Side-chain replacements in a nanobody directed at serine acetyltransferase

This site on serine acetyltransferase from Cyanophyceae posed a problem of mixed chemistry: a binder had to cover small aliphatic side chains while accommodating the arginines, lysines and amides around them. Every structure and binding effect described here was computed, and none was measured.

Target sequence: MRNALKKTLQLITLPLLLPFLVSNQRSVIFSDVRRWSNIYNLTNQNDLNNLLYLLLQKEFRSLYYYRIHQGNLFGVIIATPLSFIFKKEENLYIWCKNIGSGLFIQHGFSTVISAKSVGDNCWINQQVTVGHNGVGNSPTIGNNVAIRAGAKVIGDIKIGDNVIIGANAVVVKDIPPNCVVVGVPAYIIKRDGIKVYEKLT

Starting nanobody: QVQLVESGGGLVQVGGSLRLSCVVSGSSVDLDFIGWYRQAPGKRREMVADILGDDFIHYAGSVKGRFTISRDNAKKTSYLQMNNVKPEDTGVYYCRLDYYNGYWGQGTQVTVSS

In silico complex, binder last:
Amino acid sequence: MRNALKKTLQLITLPLLLPFLVSNQRSVIFSDVRRWSNIYNLTNQNDLNNLLYLLLQKEFRSLYYYRIHQGNLFGVIIATPLSFIFKKEENLYIWCKNIGSGLFIQHGFSTVISAKSVGDNCWINQQVTVGHNGVGNSPTIGNNVAIRAGAKVIGDIKIGDNVIIGANAVVVKDIPPNCVVVGVPAYIIKRDGIKVYEKLT
Amino acid sequence: QVQLVESGGGLVQVGGSLRLSCVVSGSSVDLDFIGWYRQAPGKRREMVADILGDDFIHYAGSVKGRFTISRDNAKKTSYLQMNNVKPEDTGVYYCRLDYYNGYWGQGTQVTVSS
């Protein structure tokens, strides 16, 4: 109800600004903030205030610490003791060298993101596994990919841009761009805006 | 371009029912990945009900058993049936279509009064 309560809650996360201010990851973190703020429809257009608000959420803190750890040592050193106070989502694992801007993690529990790379503006739900089936056999995820609850994306496969992976789908083969896939094993139900029924090859 | 327009909001008594509609225009895509979100006053926008493919539907815990999401692909319309509404259901309701980084509607106000 009151803006004063929102401002009071934002003071709680104020210490987490320190790693941000010394980090070389500020630009990508603000890109994340803008994406999450748009999805949450936050009316405050001040990126810094939105960052403090989002840092109240464990899923966002997981992404935030991931970004800081991709950056310079000073940010990491300062963030490390803070992470014992402001805990990340403990059952969310982000093992990926390169994640593009604007990753949105909805709920995020029981989720593993072990990919070679993830593109920009992806959306990943809870109970998702993006993982390898052997050393070096990890997925490459394109831009604007949505991976819905319970989906599994396994192996040395490429997921094209603008793909939707439906809930509980099991993907073990490449997916071309602009496709919607569902099922176990996954198959294409839409390609380039056209309804289809195609097995993955 | 793709446009989503919500309607059917308004004032409803506690324990009452209301049906929201979301009409999608400007595209031939189906509504197999459409969801409803709501934003209570002073809160962030959050998922209420989401169709995640075929017959897989996910509801927020606070509305499960009371709300039902459906869609009519021929009419390009999604519905949110709200039964046994509570004061905490007050807010602006949005539909979202999960194609190409997502499309949002402008929202429709629902106010639950005692």
């Amino acid at each position: 109800m009151r803006n004063a309560l929102k401002k009071t809650l934002q003071l709680i996360t104020l210490p987490l600004l320190l790693p941000f201010l010394v980090s070389n990851q500020r630009s990508v973190i603000f890109s994340d903030v803008r994406r999450w703020s748009n999805i949450y429809n936050l009316t405050n257009q001040n990126d810094l205030n939105n960052l403090l608000y989002l840092l109240l959420q464990k899923e966002f803190r997981s992404l935030y610490y991931y970004r800081i750890h991709q950056g310079n040592l000073f940010g990491v050193i300062i963030a490390t003791p803070l992470s014992f106070i402001f805990k990340k989502e403990e059952n969310l694992y982000i093992w990926c060298k390169n994640i593009g801007s604007g990753l949105f993690i909805q709920h995020g529990f029981s989720t593993v993101i072990s990919a070679k790379s993830v593109g920009d503006n992806c959306w990943i739900n809870q109970q998702v596994t993006v993982g390898h089936n052997g050393v070096g056999n990890s997925p490459t995820i394109g831009n604007n990919v949505a991976i819905r609850a319970g989906a599994k994306v396994i192996g040395d496969i490429k997921i094209g841009d603008n793909v939707i992976i439906g809930a509980n789908a099991v993907v073990v083969k490449d997916i071309p761009p602009n496709c919607v896939v569902v099922g176990v094993p996954a198959y294409i139900i839409k390609r380039d805006g056209i309804k289809v029924y195609e097995k993955l090859t | 371009q793709v446009q989503l327009v919500e309607s059917g909001g308004g004032l409803v008594q506690v324990g009452g029912s209301l049906r929201l509609s979301c009409v999608v225009s400007g595209s031939s895509v189906d509504l197999d990945f459409i969801g409803w979100y709501r934003q209570a006053p002073g809160k962030r926008r959050e998922m209420v009900a989401d169709i995640l493919g075929d017959d897989f539907i996910h509801y927020a815990g606070s509305v499960k058993g009371r709300f039902t999401i459906s869609r009519d692909n021929a009419k390009k319309t999604s519905y949110l049936q709200m039964n046994n509404v509570k004061p905490e259901d007050t807010g602006v309701y949005y539909c979202r279509l999960d194609y190409y980084n997502g499309y949002w509607g402008q929202g429709t106000q629902v106010t639950v009064s005692s």

Numbering is sequential along each chain rather than by antibody convention, and residues belong to the binder unless marked as the target's. Initially, framework residues Q39, R44, R45, Y94 and W104 engaged target residues 38–41. F33 in CDR1 covered target I164, G166 and V180, CDR2 lay against target A167, and D98 in CDR3 paired with target R148. Each mutant was built from, and compared with, the best design so far, termed the incumbent.

(1) H58→F/Y100→N increased predicted affinity, and both replacements were kept. In CDR2, H58 had only grazed target H107 and Q126, whereas phenylalanine rested against target H107. In CDR3, asparagine gave up most of the tyrosine's contact with target N162. The new ring packing may have outweighed that loss, although neither replacement was tested alone.

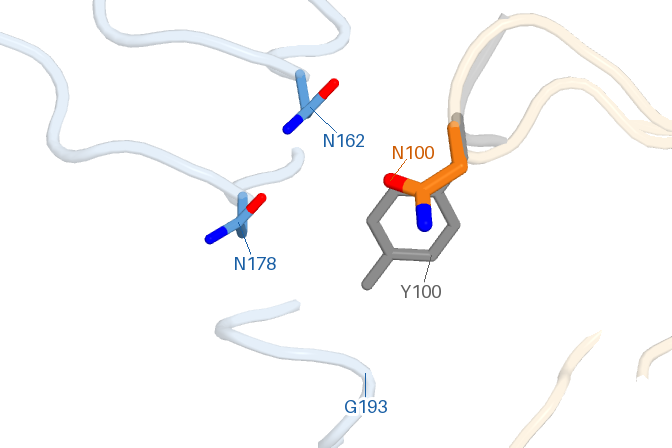
Y100→N is shown near target N162, N178 and G193, with the old side chain gray, the new one orange and target residues blue. Each close-up shows one of several predicted models, with close polar atoms joined by dashes; the text counts only contacts that most of the models share.

(2) F33→H/N100→Q made the nanobody much less likely to bind, by the model, and was discarded. F33 had covered target I164, G166 and V180, while N100 made little contact. The mutant could not be placed reliably, but a polar imidazole plausibly suited that nonpolar patch less well.

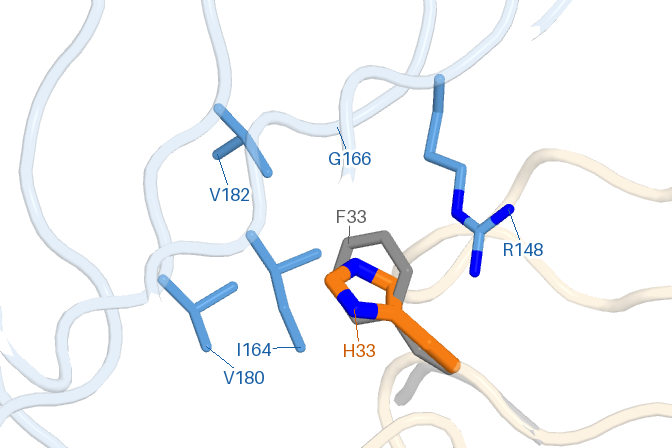
F33→H is overlaid on the earlier pose beside target I164, G166 and V180.

(3) F56→D/F58→V was predicted to destabilize the complex severely, so the incumbent stood. These CDR2 rings had leaned on target A167 and H107, respectively. No dependable pose emerged, leaving the loss of aromatic surface as a possible explanation.

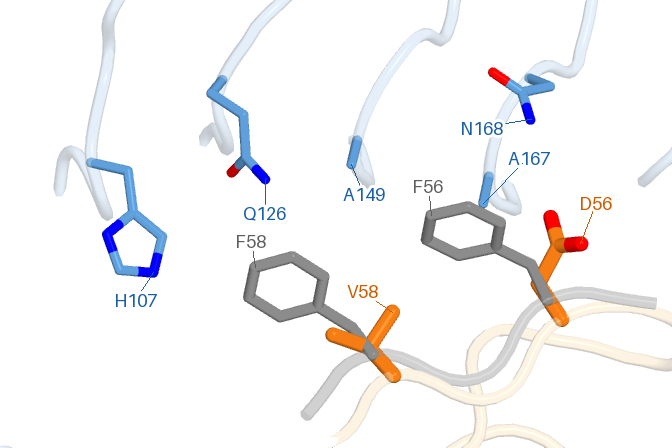
F56→D/F58→V appears with target H107, A167 and N168.

(4) With N100→R/N101→T in CDR3, predicted affinity decreased sharply, and neither replacement was retained. N100 had skimmed target N162, and N101 had hydrogen-bonded to target R35. The new geometry was uncertain; threonine may have missed that bond, or arginine may have been repelled by the site's basic residues.

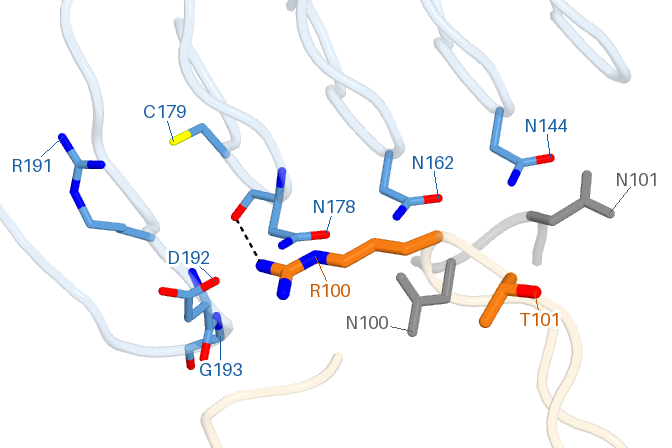
N100→R/N101→T is drawn near target N144, N162 and R191.

(5) D98→Y/N100→T greatly decreased predicted affinity and was set aside. D98 had formed a salt bridge with target R148 and touched target I164, whereas N100 was peripheral. Exchanging a compact acid for a bulky ring could have disturbed both contacts, but no trustworthy pose was available to confirm this.

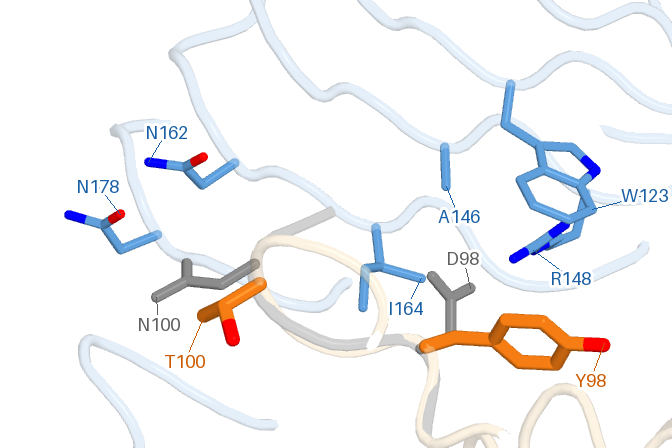
D98→Y/N100→T is superimposed on the earlier pose with target R148, N162 and I164.

(6) D98→E/Y99→L was predicted to destabilize the complex strongly and was dropped. Glutamate preserved the contacts with target R148 and I164. Leucine lost the tyrosine's light touches on target I164, K190 and G193, and the backbone hydrogen bond between L52 and target A167 disappeared. Y99 may therefore have supported the pose more than its sparse contacts suggested.

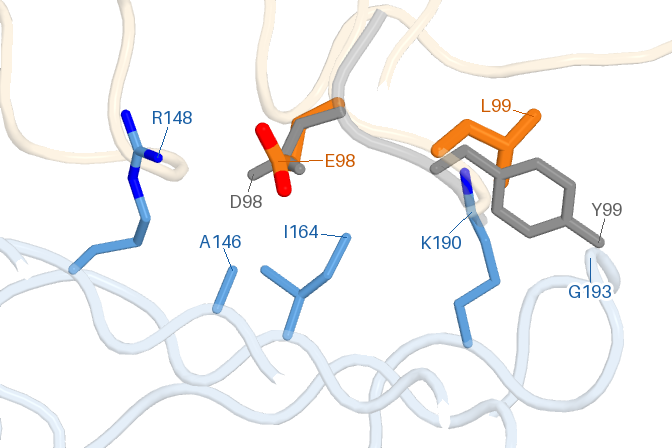
D98→E/Y99→L is shown beside target R148, I164 and K190.

(7) By the model, D98→F/G102→T was far less likely to bind, and the incumbent remained. Phenylalanine could not reproduce the salt bridge to target R148. G102 had no persistent target contact, but threonine may have restricted the CDR3 backbone. Without a reliable pose, these explanations could not be separated.

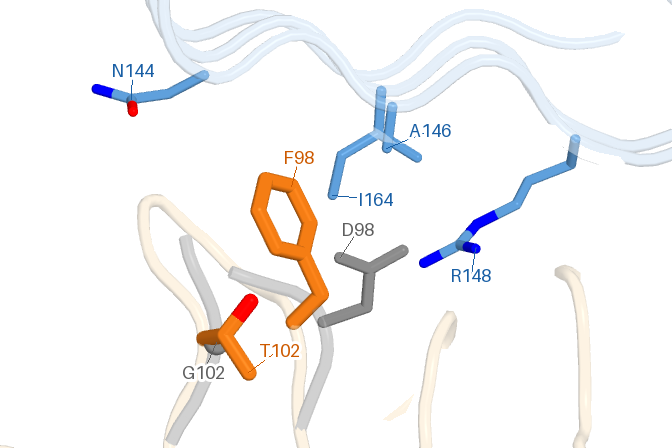
D98→F/G102→T is laid over the earlier pose near target N144, R148 and I164.

(8) D54→L was predicted to stabilize the complex and became the incumbent. Neither side chain at this CDR2 position held a steady target contact, so direct interactions did not explain the gain. Elsewhere, D30 gained a salt bridge to target K195 and F58 reached target A167, suggesting an indirect adjustment of the loops.

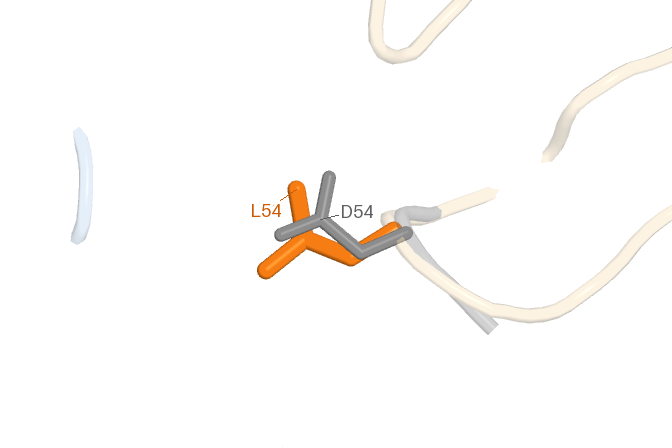
D54→L is shown with no target residue close enough to draw.

(9) For F33→L/R96→Q, predicted affinity decreased steeply, and the mutant was rejected. Leucine still met target I164 and V180 but no longer target G166. In CDR3, glutamine removed a positive charge near target R148, yet scarcely reached target W123. The D98 salt bridge and some CDR2 packing also vanished, and new contacts from Y99 and N100 apparently did not compensate.

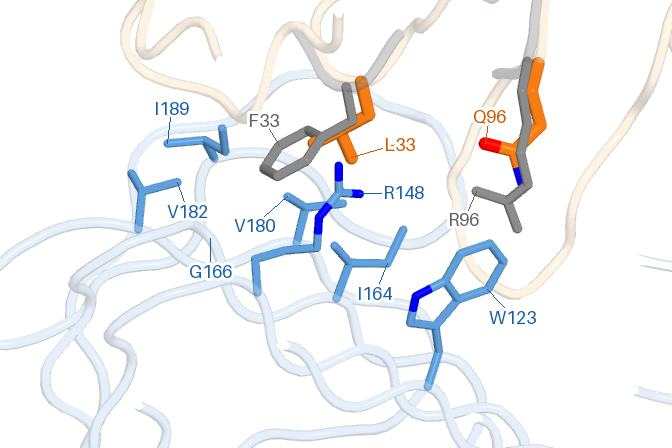
F33→L/R96→Q appears among target W123, R148, I164 and V180.

(10) F33→R/F56→Y left the nanobody much less likely to bind, by the model, and was not kept. F56 had lain against target A167 and N168, and F33 against the aliphatic patch. No convincing pose was found. Introducing a cation over nonpolar surface near target R148 seemed the likelier cause, though the added hydroxyl could not be excluded.

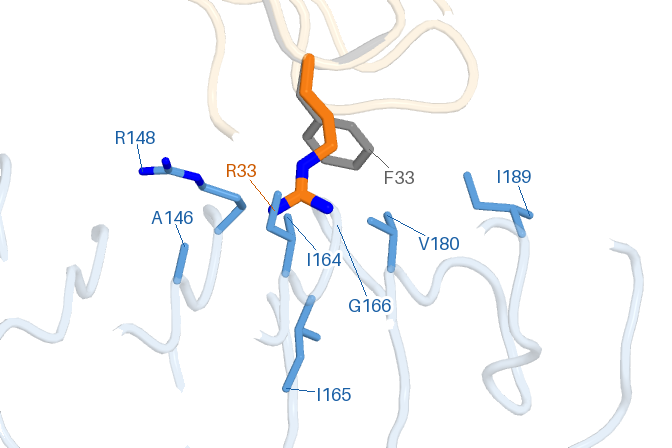
F33→R is mapped onto the earlier pose beside target R148, I164 and V180.

(11) F56→Q/D98→E increased predicted affinity, and both replacements entered the incumbent. Glutamine stayed against target A167 while adding hydrogen bonds to its backbone and to target N168. The longer glutamate kept the bridge to target R148 and also reached target I164. D30 and D50 gained salt bridges to target K190 and R148, respectively. Better polar pairing probably helped, though credit could not be divided. The result also pointed to Y99→L as the likelier liability in mutant 6.

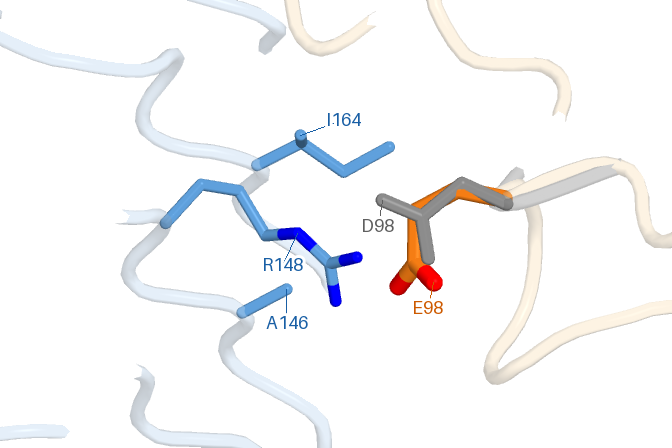
D98→E is drawn with target A146, R148 and I164.

(12) Q56→V/Y99→H caused a large decrease in predicted affinity and was discarded. Valine still touched target A167 but could not supply the glutamine's hydrogen bonds. Histidine lost the faint contacts of Y99, and the D50 salt bridge broke. Either replacement could have been responsible.

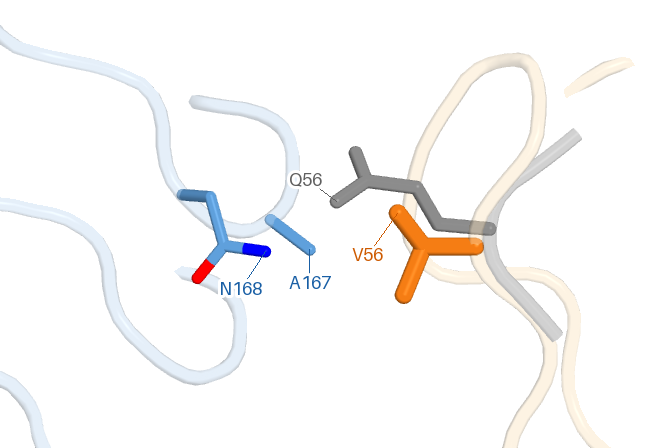
Q56→V is shown next to target A167 and N168.

(13) L52→D was predicted to destabilize the complex greatly, so leucine was retained. This CDR2 residue had nestled against target R148 and A167, with a backbone hydrogen bond to the latter. Aspartate merely brushed target A167 and formed no salt bridge with the arginine. The position appeared to need nonpolar bulk more than a complementary charge.

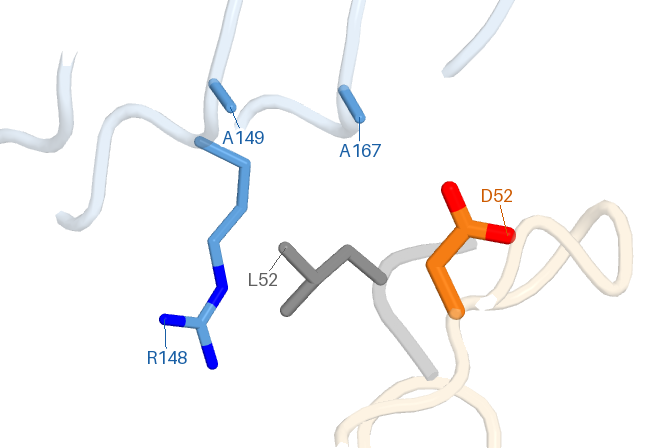
L52→D appears beside target R148, A149 and A167.

(14) By the model, F33→Y/F58→L was much less likely to bind, and the incumbent was unchanged. Tyrosine kept contact with target I164 and V180 but lost target G166 and V182, while leucine withdrew from target A149 and A167. The L52 backbone bond was also lost. The extra hydroxyl, the missing ring at 58, or both may have unseated the loops.

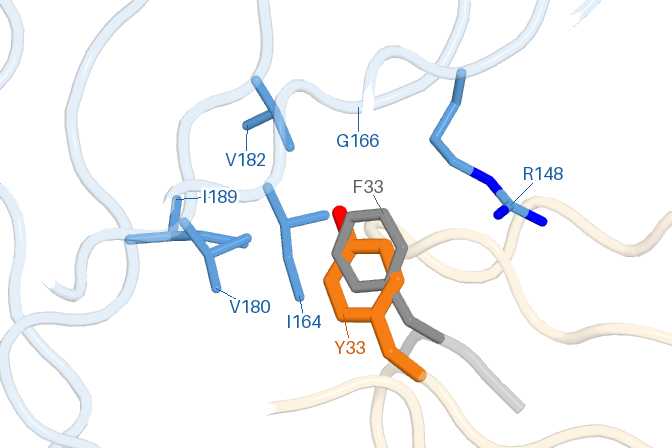
F33→Y is drawn among target I164, G166, V180 and V182.

(15) R96→I/E98→L left predicted affinity essentially unchanged and did not displace the incumbent. Salt bridges from E98 and D50 to target R148 disappeared, but so did the nearby positive charge of R96. Isoleucine hardly reached target W123, whereas leucine lay against target W123 and R148 and hydrogen-bonded to the latter through its backbone. New packing and reduced repulsion may have balanced the lost ion pairs.

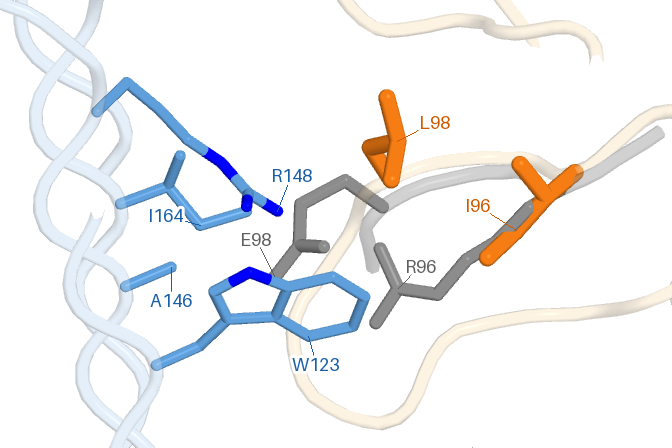
R96→I/E98→L is shown with target W123, R148 and I164.

The best design overall was mutant 11, carrying D54→L/F56→Q/H58→F/D98→E/Y100→N. Its predicted affinity was far above that of the starting nanobody, and its interface was modelled with confidence.

Final sequence: QVQLVESGGGLVQVGGSLRLSCVVSGSSVDLDFIGWYRQAPGKRREMVADILGLDQIFYAGSVKGRFTISRDNAKKTSYLQMNNVKPEDTGVYYCRLEYNNGYWGQGTQVTVSS

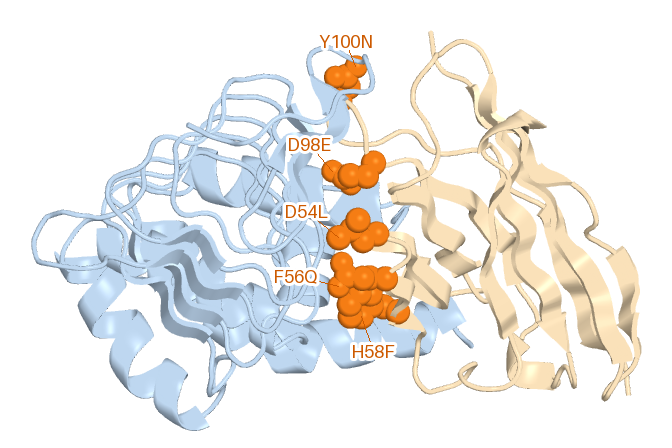
The final complex is shown with the target pale blue, the binder pale orange and side chains differing from the start as orange spheres.

Taken together, the predictions favored a nonpolar core bordered by polar partners. The core comprised phenylalanine at 33 over target I164, G166, V180 and V182, leucine at 52 against target R148 and A167, and phenylalanine at 58 beside target A149 and A167. Leucine was preferred to aspartate at 54, where it ultimately touched target V182. Around these, glutamine at 56 hydrogen-bonded to target A167 and N168, D30 paired with target K190, and acids at 50 and 98 met target R148, although an aliphatic pair at 96 and 98 served about equally well. The framework contacts with target residues 38–41 were present in both the starting and final designs but were never varied.

The predictions most directly disfavored aspartate at 52. On the less certain evidence of paired replacements, they also argued against replacing F33 or Y99, removing the ring at 58, or placing an aromatic side chain at 98.